# Fitting a nanobody to a Pseudomonas resolvase

The surface this nanobody covers on its target, a resolvase from Pseudomonas, consists of a helix rich in charged and polar side chains, a short loop, a neighbouring strand and part of a second helix.

Target sequence: MTATIAYVRVSTDDQTTEAQRHAISQRFNVSEWFSDEATSGATKALQREGFKALHAYARKGDTVVVAAIDRLGRDTIDVLETVEALKAKGVTVVSMREGVAADRKLTQFRPLC

Starting binder sequence: QVQLAESGGGLVQAGGSLRLSCAASGRILRIDYMGWFRQAPGKERDFVAGIDGSSGSTYYADSVKGRFTITRDNYKNTLYLQMDSLKPEDTAVYYCKGIATTTSYYRSRTVWGQGTLVTVSS

Backbone model:
Amino acid sequence: MTATIAYVRVSTDDQTTEAQRHAISQRFNVSEWFSDEATSGATKALQREGFKALHAYARKGDTVVVAAIDRLGRDTIDVLETVEALKAKGVTVVSMREGVAADRKLTQFRPLC
Amino acid sequence: QVQLAESGGGLVQAGGSLRLSCAASGRILRIDYMGWFRQAPGKERDFVAGIDGSSGSTYYADSVKGRFTITRDNYKNTLYLQMDSLKPEDTAVYYCKGIATTTSYYRSRTVWGQGTLVTVSS
């Protein structure tokens, strides 16, 4: 049994957070949602409480959805490490803006149809 | 743990009005989002209206804008859908959806109600 899981960053600008939630809900049947504060951007994604819980929850065959890939890290290296950690568990990463992660490079996401 | 219960469906003539309610119950720390979806026979479940739990921002499908109004009683965790100027095309089972935080502040779960039937006759 596979699940679709969403990860969102909660900002002091609630409009950004609500746009993420609504947009993902329109396209995906999400069962579980994990979140972190936007102010946790100085912390690596795998050390954030919400993402750490997501990583522990996710299983082979699951899909993780974000509004944009920059939600998964503070910089390019952090994003790559985060995506690799999910892929190592057999989890598919989908970004609504960038598409589906096809390999280990961040710039090689395929567009969603 | 979290349960949603819809009420207020029924039979109404075209041009009439109905008000749907959706009561959220159980162990709830926060309601992040609530909304209404509908499913006509043989069709997929379509978005109707939504309201964000934090900001109260509302969203409407184009087909219902100006006719339907979504509101929420934050105190009672109850969602309402006022449906005016009803058309036969609005006939469907209406489902309440919630995204609710129950135990951990960083984790939420999607919950659906059982649905309430709205029939609009010509």

Nothing here is measured: the structures are computed, and every binding outcome is inferred from them. Residues are numbered sequentially along each chain, not by an antibody scheme. Each design is built on and compared with the working design, the best so far.

## Design 1

Q: What do D32W in CDR1 and S108I in CDR3 do to the starting binder?

A: They are predicted to destabilize the complex greatly. Originally, D32 rests against target R21 and hydrogen-bonds to it through the backbone, while S108 pairs backbones with target W33. The variant has no reliable pose. Added bulk at either site may be responsible, and both changes are dropped.

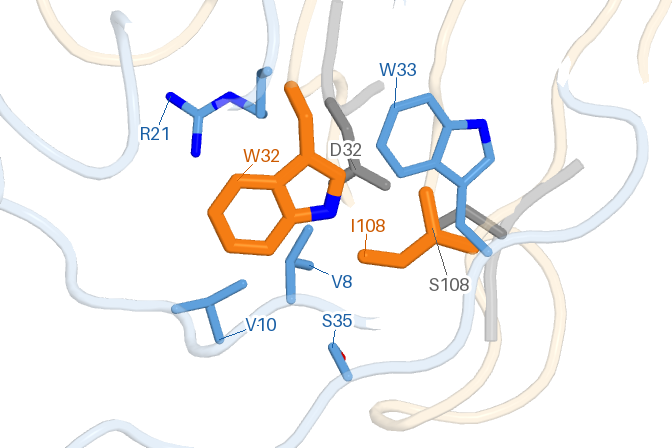
S108I and D32W near target R21, W33 and S35, with old side chains gray, new ones orange and target residues blue. These views use one predicted model apiece and draw its polar contacts as dashes; the text counts only contacts that most of the models share.

## Design 2

Q: How does S57K in CDR2 fare together with S108W?

A: This design is predicted to bind far more weakly and is discarded. Binder S57 normally hydrogen-bonds to target E18, but the variant cannot be placed with confidence. Tryptophan may crowd the backbone pairing at 108, though the lysine could also contribute.

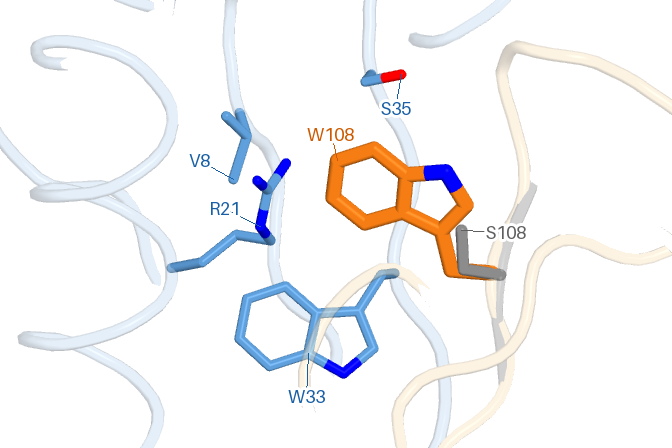
S108W beside target V8, R21, W33 and S35.

## Design 3

Q: What happens when G53P stiffens CDR2?

A: Predicted binding is about the same, so glycine stays. Neither residue touches the target consistently. Nearby, binder D32 loses its hydrogen bond to target R21, D52 its salt bridge to R21, and S57 its bond to target E18. The contacts do not explain why these losses cost so little.

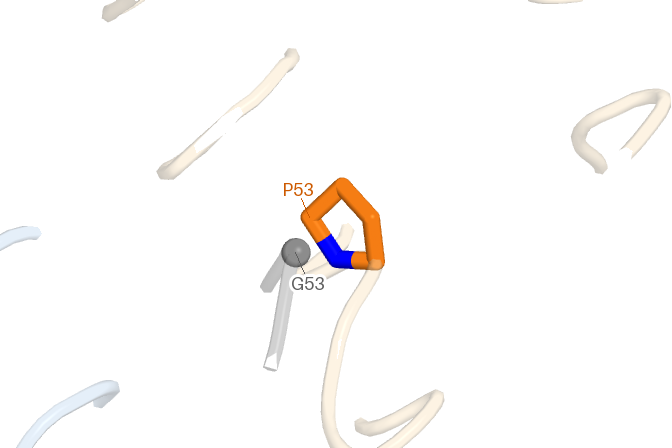
G53P, with no target residue close enough to be drawn.

## Design 4

Q: What comes of pairing S57N with T110L in CDR3?

A: The predicted effect is strongly negative, and neither change is kept. Binder T110 hydrogen-bonds to target W33 and to the backbones of target V30 and S31. Leucine is larger and lacks threonine's hydroxyl, which may be why no dependable pose emerges, although S57N could also disturb the bond to target E18.

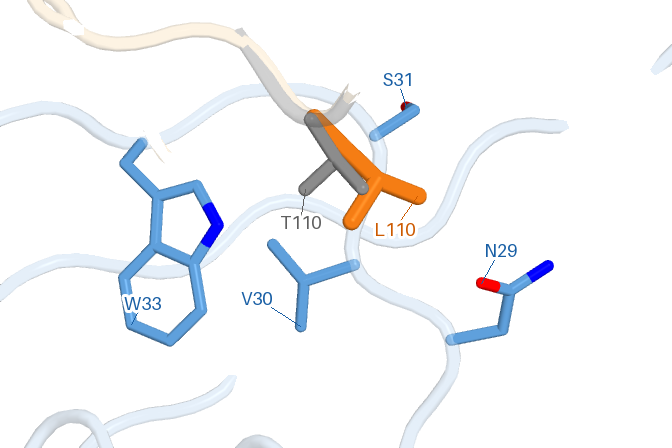
T110L among target N29, V30, S31 and W33.

## Design 5

Q: What about S55K in CDR2 with T110N?

A: The modelled interaction gets weaker, so the starting binder remains the working design. K55 trades serine's hydrogen bond to target E18 for a salt bridge with target D13. N110 keeps the bonds to target V30 and W33 but loses backbone pairing and packing with S31, and binder R109 stops packing against target E32. A polar replacement seems to do only part of threonine's job, but the cost cannot be assigned to either change alone.

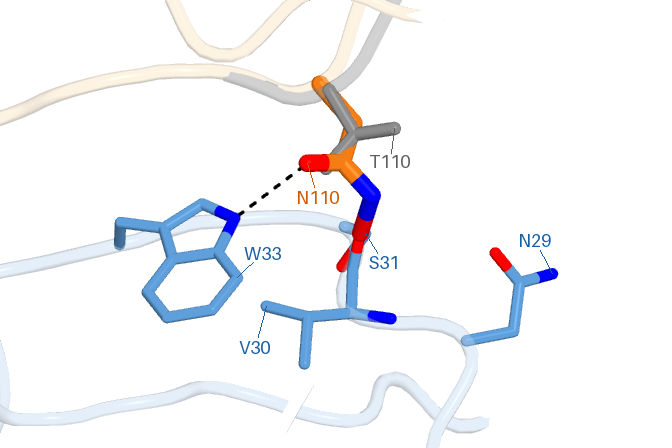
T110N with target N29, V30, S31 and W33.

## Design 6

Q: How does CDR2 respond to D52L?

A: The binder is predicted to bind more tightly, and this becomes the working design. Aspartate forms a salt bridge with target R21 but also sits against the negatively charged E18. Leucine instead lies against target E18 and A19. Binder S54 gains a backbone hydrogen bond to E18, while S55 and S57 lose their bonds to it and D32 loses its bond to R21. Relief of repulsion and added nonpolar contact probably outweigh those losses.

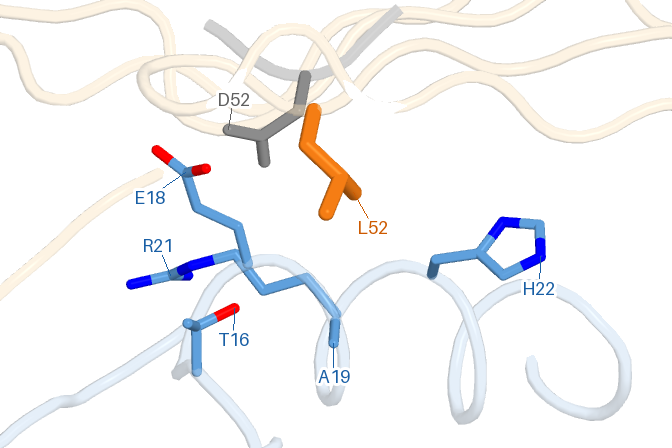
D52L beside target E18, A19, R21 and H22.

## Design 7

Q: What does Y105W do in CDR3?

A: The predicted effect is neutral, and tyrosine stays. It only grazes target S35 and E49, whereas tryptophan leans on target D36, E37 and E49. These acidic residues may offer little reward for a larger aromatic ring.

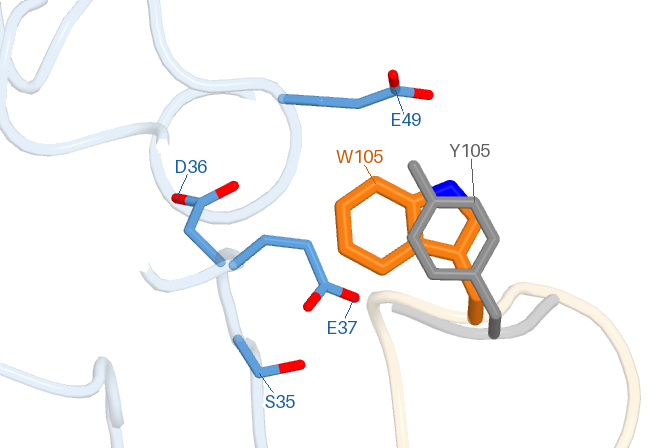
Y105W near target S35, D36, E37 and E49, with the old binder laid onto the new pose.

## Design 8

Q: What follows when R30K in CDR1 accompanies G53P?

A: The pair is predicted to stabilize the complex, and both join D52L in the working design. Binder R30 holds its positive charge near target R21, whereas K30 makes no lasting contact. P53 replaces glycine's backbone hydrogen bond to target E18 with packing against it. Less repulsion, a stiffer loop or both could explain the gain.

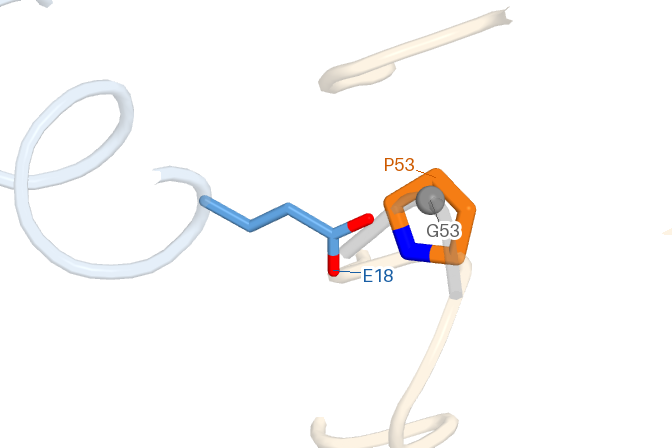
G53P next to target E18.

## Design 9

Q: How do L52Y, P53K, Y105H and S108I fare together?

A: They are predicted to make binding far worse, and all are dropped. In the working design, L52 and P53 nestle against target E18, Y105 brushes target S35, and S108 hydrogen-bonds to target R21 and W33. The variant has no trustworthy pose. Isoleucine at 108 is again a suspect, as is extra bulk against the helix.

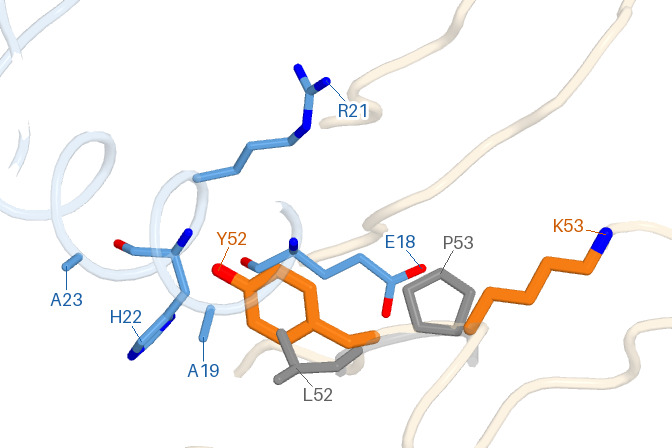
L52Y and P53K near target E18, A19, R21 and H22, with the variant laid onto the earlier design's pose.

## Design 10

Q: What is the effect of P53R with R107T in CDR3?

A: The modelled interaction gets much weaker, and the working design stands. R53 gains a salt bridge and a backbone hydrogen bond to target E18. T107 still touches target F34 but loses arginine's salt bridge to E32 and contact with Y57, and binder Y106 leaves target A53. Binder D32 swaps packing for a salt bridge with target R21, while nearing the like-charged E18. Losing the reach and charge of R107 is a plausible cause, though it is not isolated.

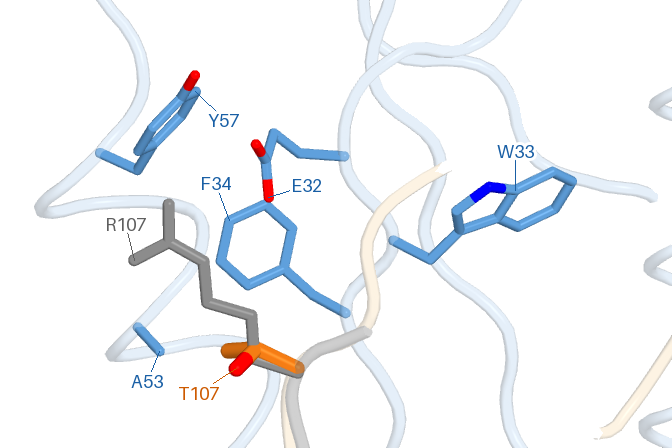
R107T among target E32, F34, A53 and Y57.

## Design 11

Q: What happens when S54L, S55L, Y106F and T110V each remove a hydroxyl?

A: The design is predicted to bind much more weakly and is set aside. Beforehand, S54 hydrogen-bonds to target E18 and S55 skims it. Y106 pairs backbones with target S35 and covers E49, G50 and A53, while T110 bonds to target V30, S31 and W33. Afterwards the binder's position is uncertain. Lost hydrogen bonds at 54 and 110 may be the reason.

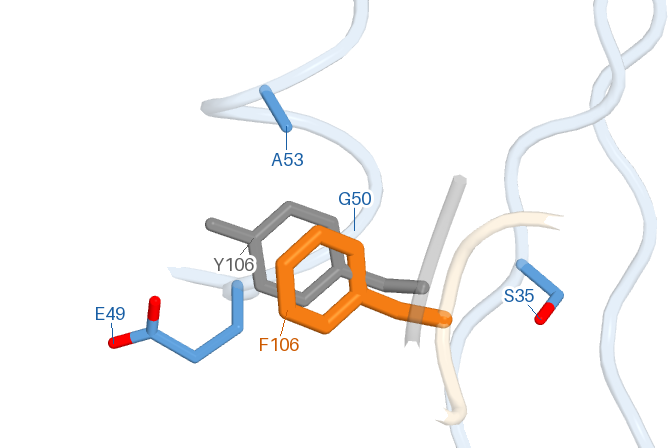
Y106F beside target S35, E49, G50 and A53.

## Design 12

Q: What do A100F, S104P, Y105P and R109T do in CDR3?

A: Their predicted effect is positive, and all four enter the working design. Positions 100 and 104 make no steady contact before or after, and 105 still only brushes target S35. T109 replaces arginine's salt bridge to target E32 with hydrogen bonds to E32 and the S31 backbone. Binder S108 loses its bond to target R21 but settles against W33, T110 packs against S31, and framework W112 bonds to target N29. The prolines may steady the loop and threonine may fit the strand better, but the credit belongs to the group.

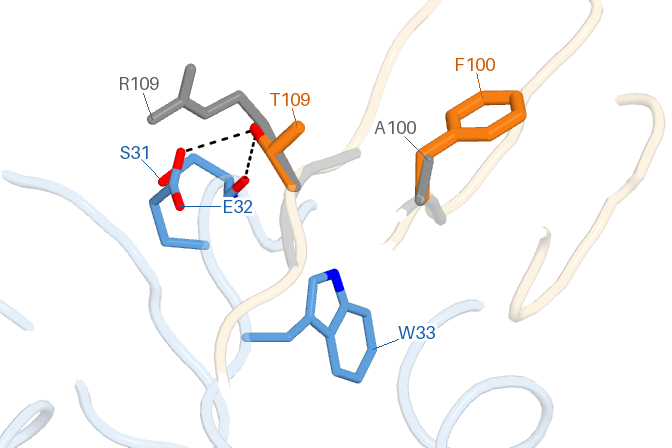
R109T and A100F with target S31, E32 and W33.

## Design 13

Q: How does the binder respond to Y33F, S54P, I99L and S108V?

A: These changes are predicted to destabilize the complex severely, and none is kept. Binder Y33, in CDR1, hydrogen-bonds to target H22, and S54 to target E18. I99 lies against target R21 and W33, and S108 against W33. No reliable pose survives. The changes remove hydrogen-bonding groups and reshape the packing, either of which could matter.

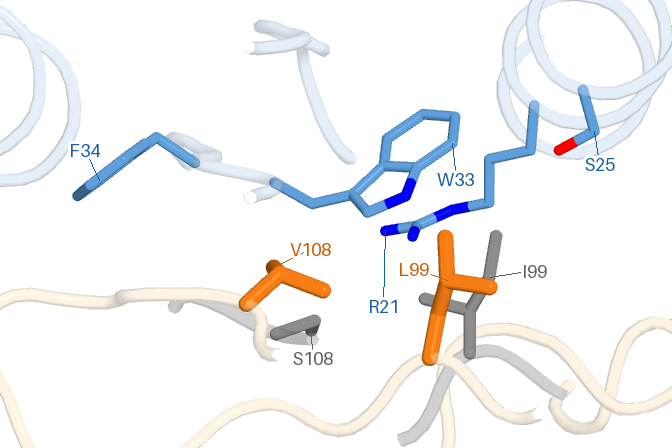
S108V and I99L near target R21, S25, W33 and F34.

## Design 14

Q: What about the neighbouring changes T109V and T110K?

A: The pair is predicted to bind far worse, so both threonines stay. Between them they hydrogen-bond to target V30 through W33, whereas the variant finds no convincing position. Valine lacks the hydroxyl, and lysine may be too long to fit.

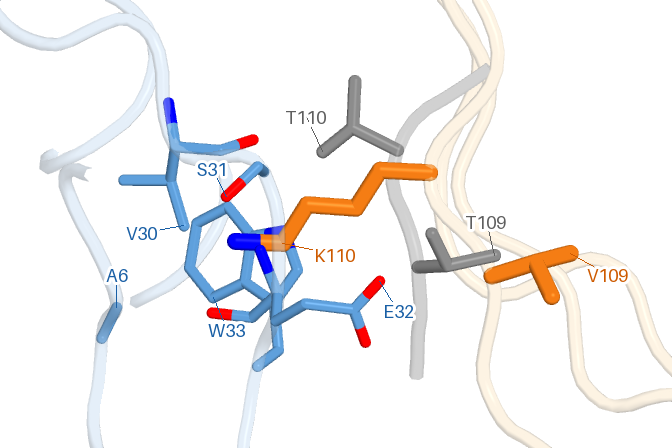
T110K and T109V near target V30, S31, E32 and W33, with the variant laid onto the earlier design's pose.

## Design 15

Q: What happens when P53G restores the original glycine?

A: The modelled interaction is essentially unchanged, and proline is retained. Packing against target E18 gives way to a backbone hydrogen bond. Binder K30 gains a salt bridge to E18, D32 brings a like charge near it, and P105 gains a backbone bond to target S35. With design 3, this hints that R30K matters more in design 8, although it is never tested alone.

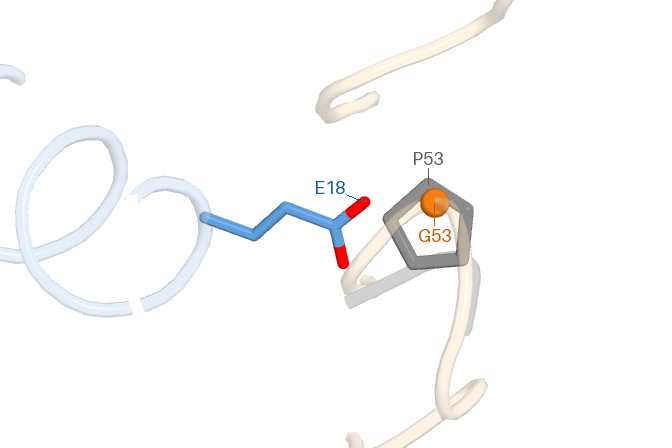
P53G next to target E18.

## Design 16

Q: What does S108E do on its own?

A: Its predicted effect is strongly negative, and serine stays. S108 pairs backbones with target W33 and sits snugly against it, while the glutamate variant cannot be placed reliably. Here position 108 alone accounts for the loss. Limited room would fit this result and the earlier ones with uncharged replacements.

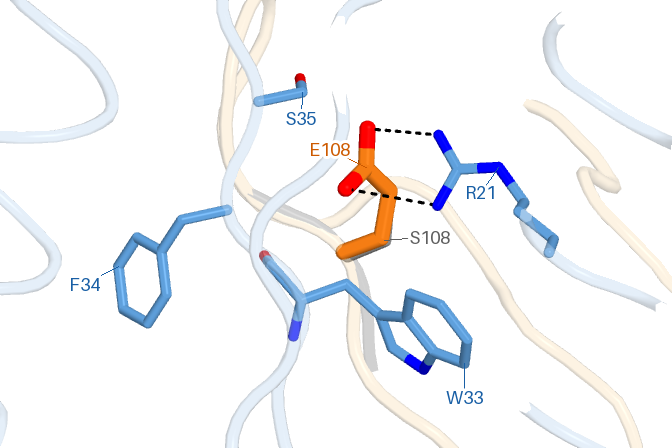
S108E among target R21, W33, F34 and S35.

## Design 17

Q: How does Y59F in CDR2 fare with S108V?

A: This design is predicted to bind far more weakly and is not adopted. Binder Y59 rests against target H22, and S108 against target W33, but the variant has no dependable pose. Since phenylalanine preserves the ring, branched valine at 108 is the likelier cause.

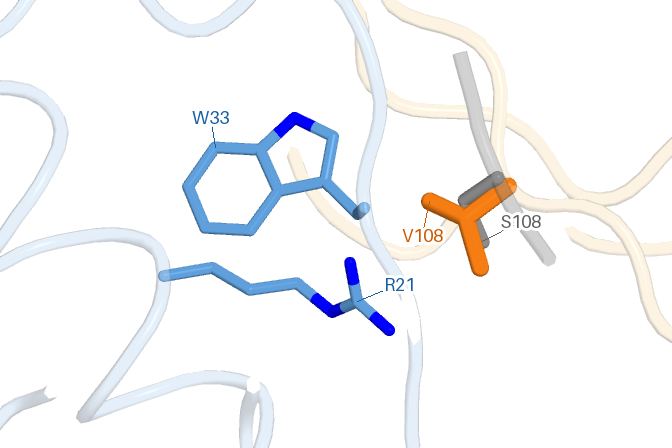
S108V near target R21 and W33, with the variant laid onto the earlier design's pose.

## What this target wants from a binder

Design 12 is the best overall and is predicted to bind far better than the start. It carries R30K, D52L, G53P, A100F, S104P, Y105P and R109T.

Final binder sequence: QVQLAESGGGLVQAGGSLRLSCAASGRILKIDYMGWFRQAPGKERDFVAGILPSSGSTYYADSVKGRFTITRDNYKNTLYLQMDSLKPEDTAVYYCKGIFTTTPPYRSTTVWGQGTLVTVSS

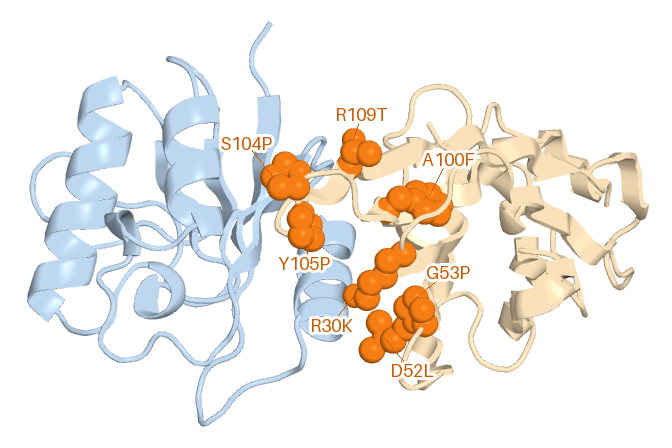
The whole final complex, with the target pale blue, the binder pale orange and side chains that differ from the start as orange spheres.

The predictions favor a CDR3 that runs along the target strand, pairing backbones through binder positions 106, 108 and 110. The preferred side chains are tyrosine at 106 against the second helix, a long positive arginine at 107 reaching target E32, F34 and Y57, a small serine at 108, and hydrogen-bonding threonines at 109 and 110. Of these, only 108 is tested alone.

On the first helix, they favor leucine over aspartate at binder position 52, beside target E18 and A19. The best design also has hydrogen bonds from binder S54, Y33 and K97 to target E18, H22 and S25 respectively, with packing supplied by binder F37, F47, Y59 and I99. Position 53 accepts glycine or proline, and 105 tolerates quite different shapes.

The predictions argue against a negative charge at 52, a larger side chain at 108 and, less directly, shortening R107 or replacing T110. New salt bridges from CDR2 do not rescue the designs that lose these CDR3 contacts.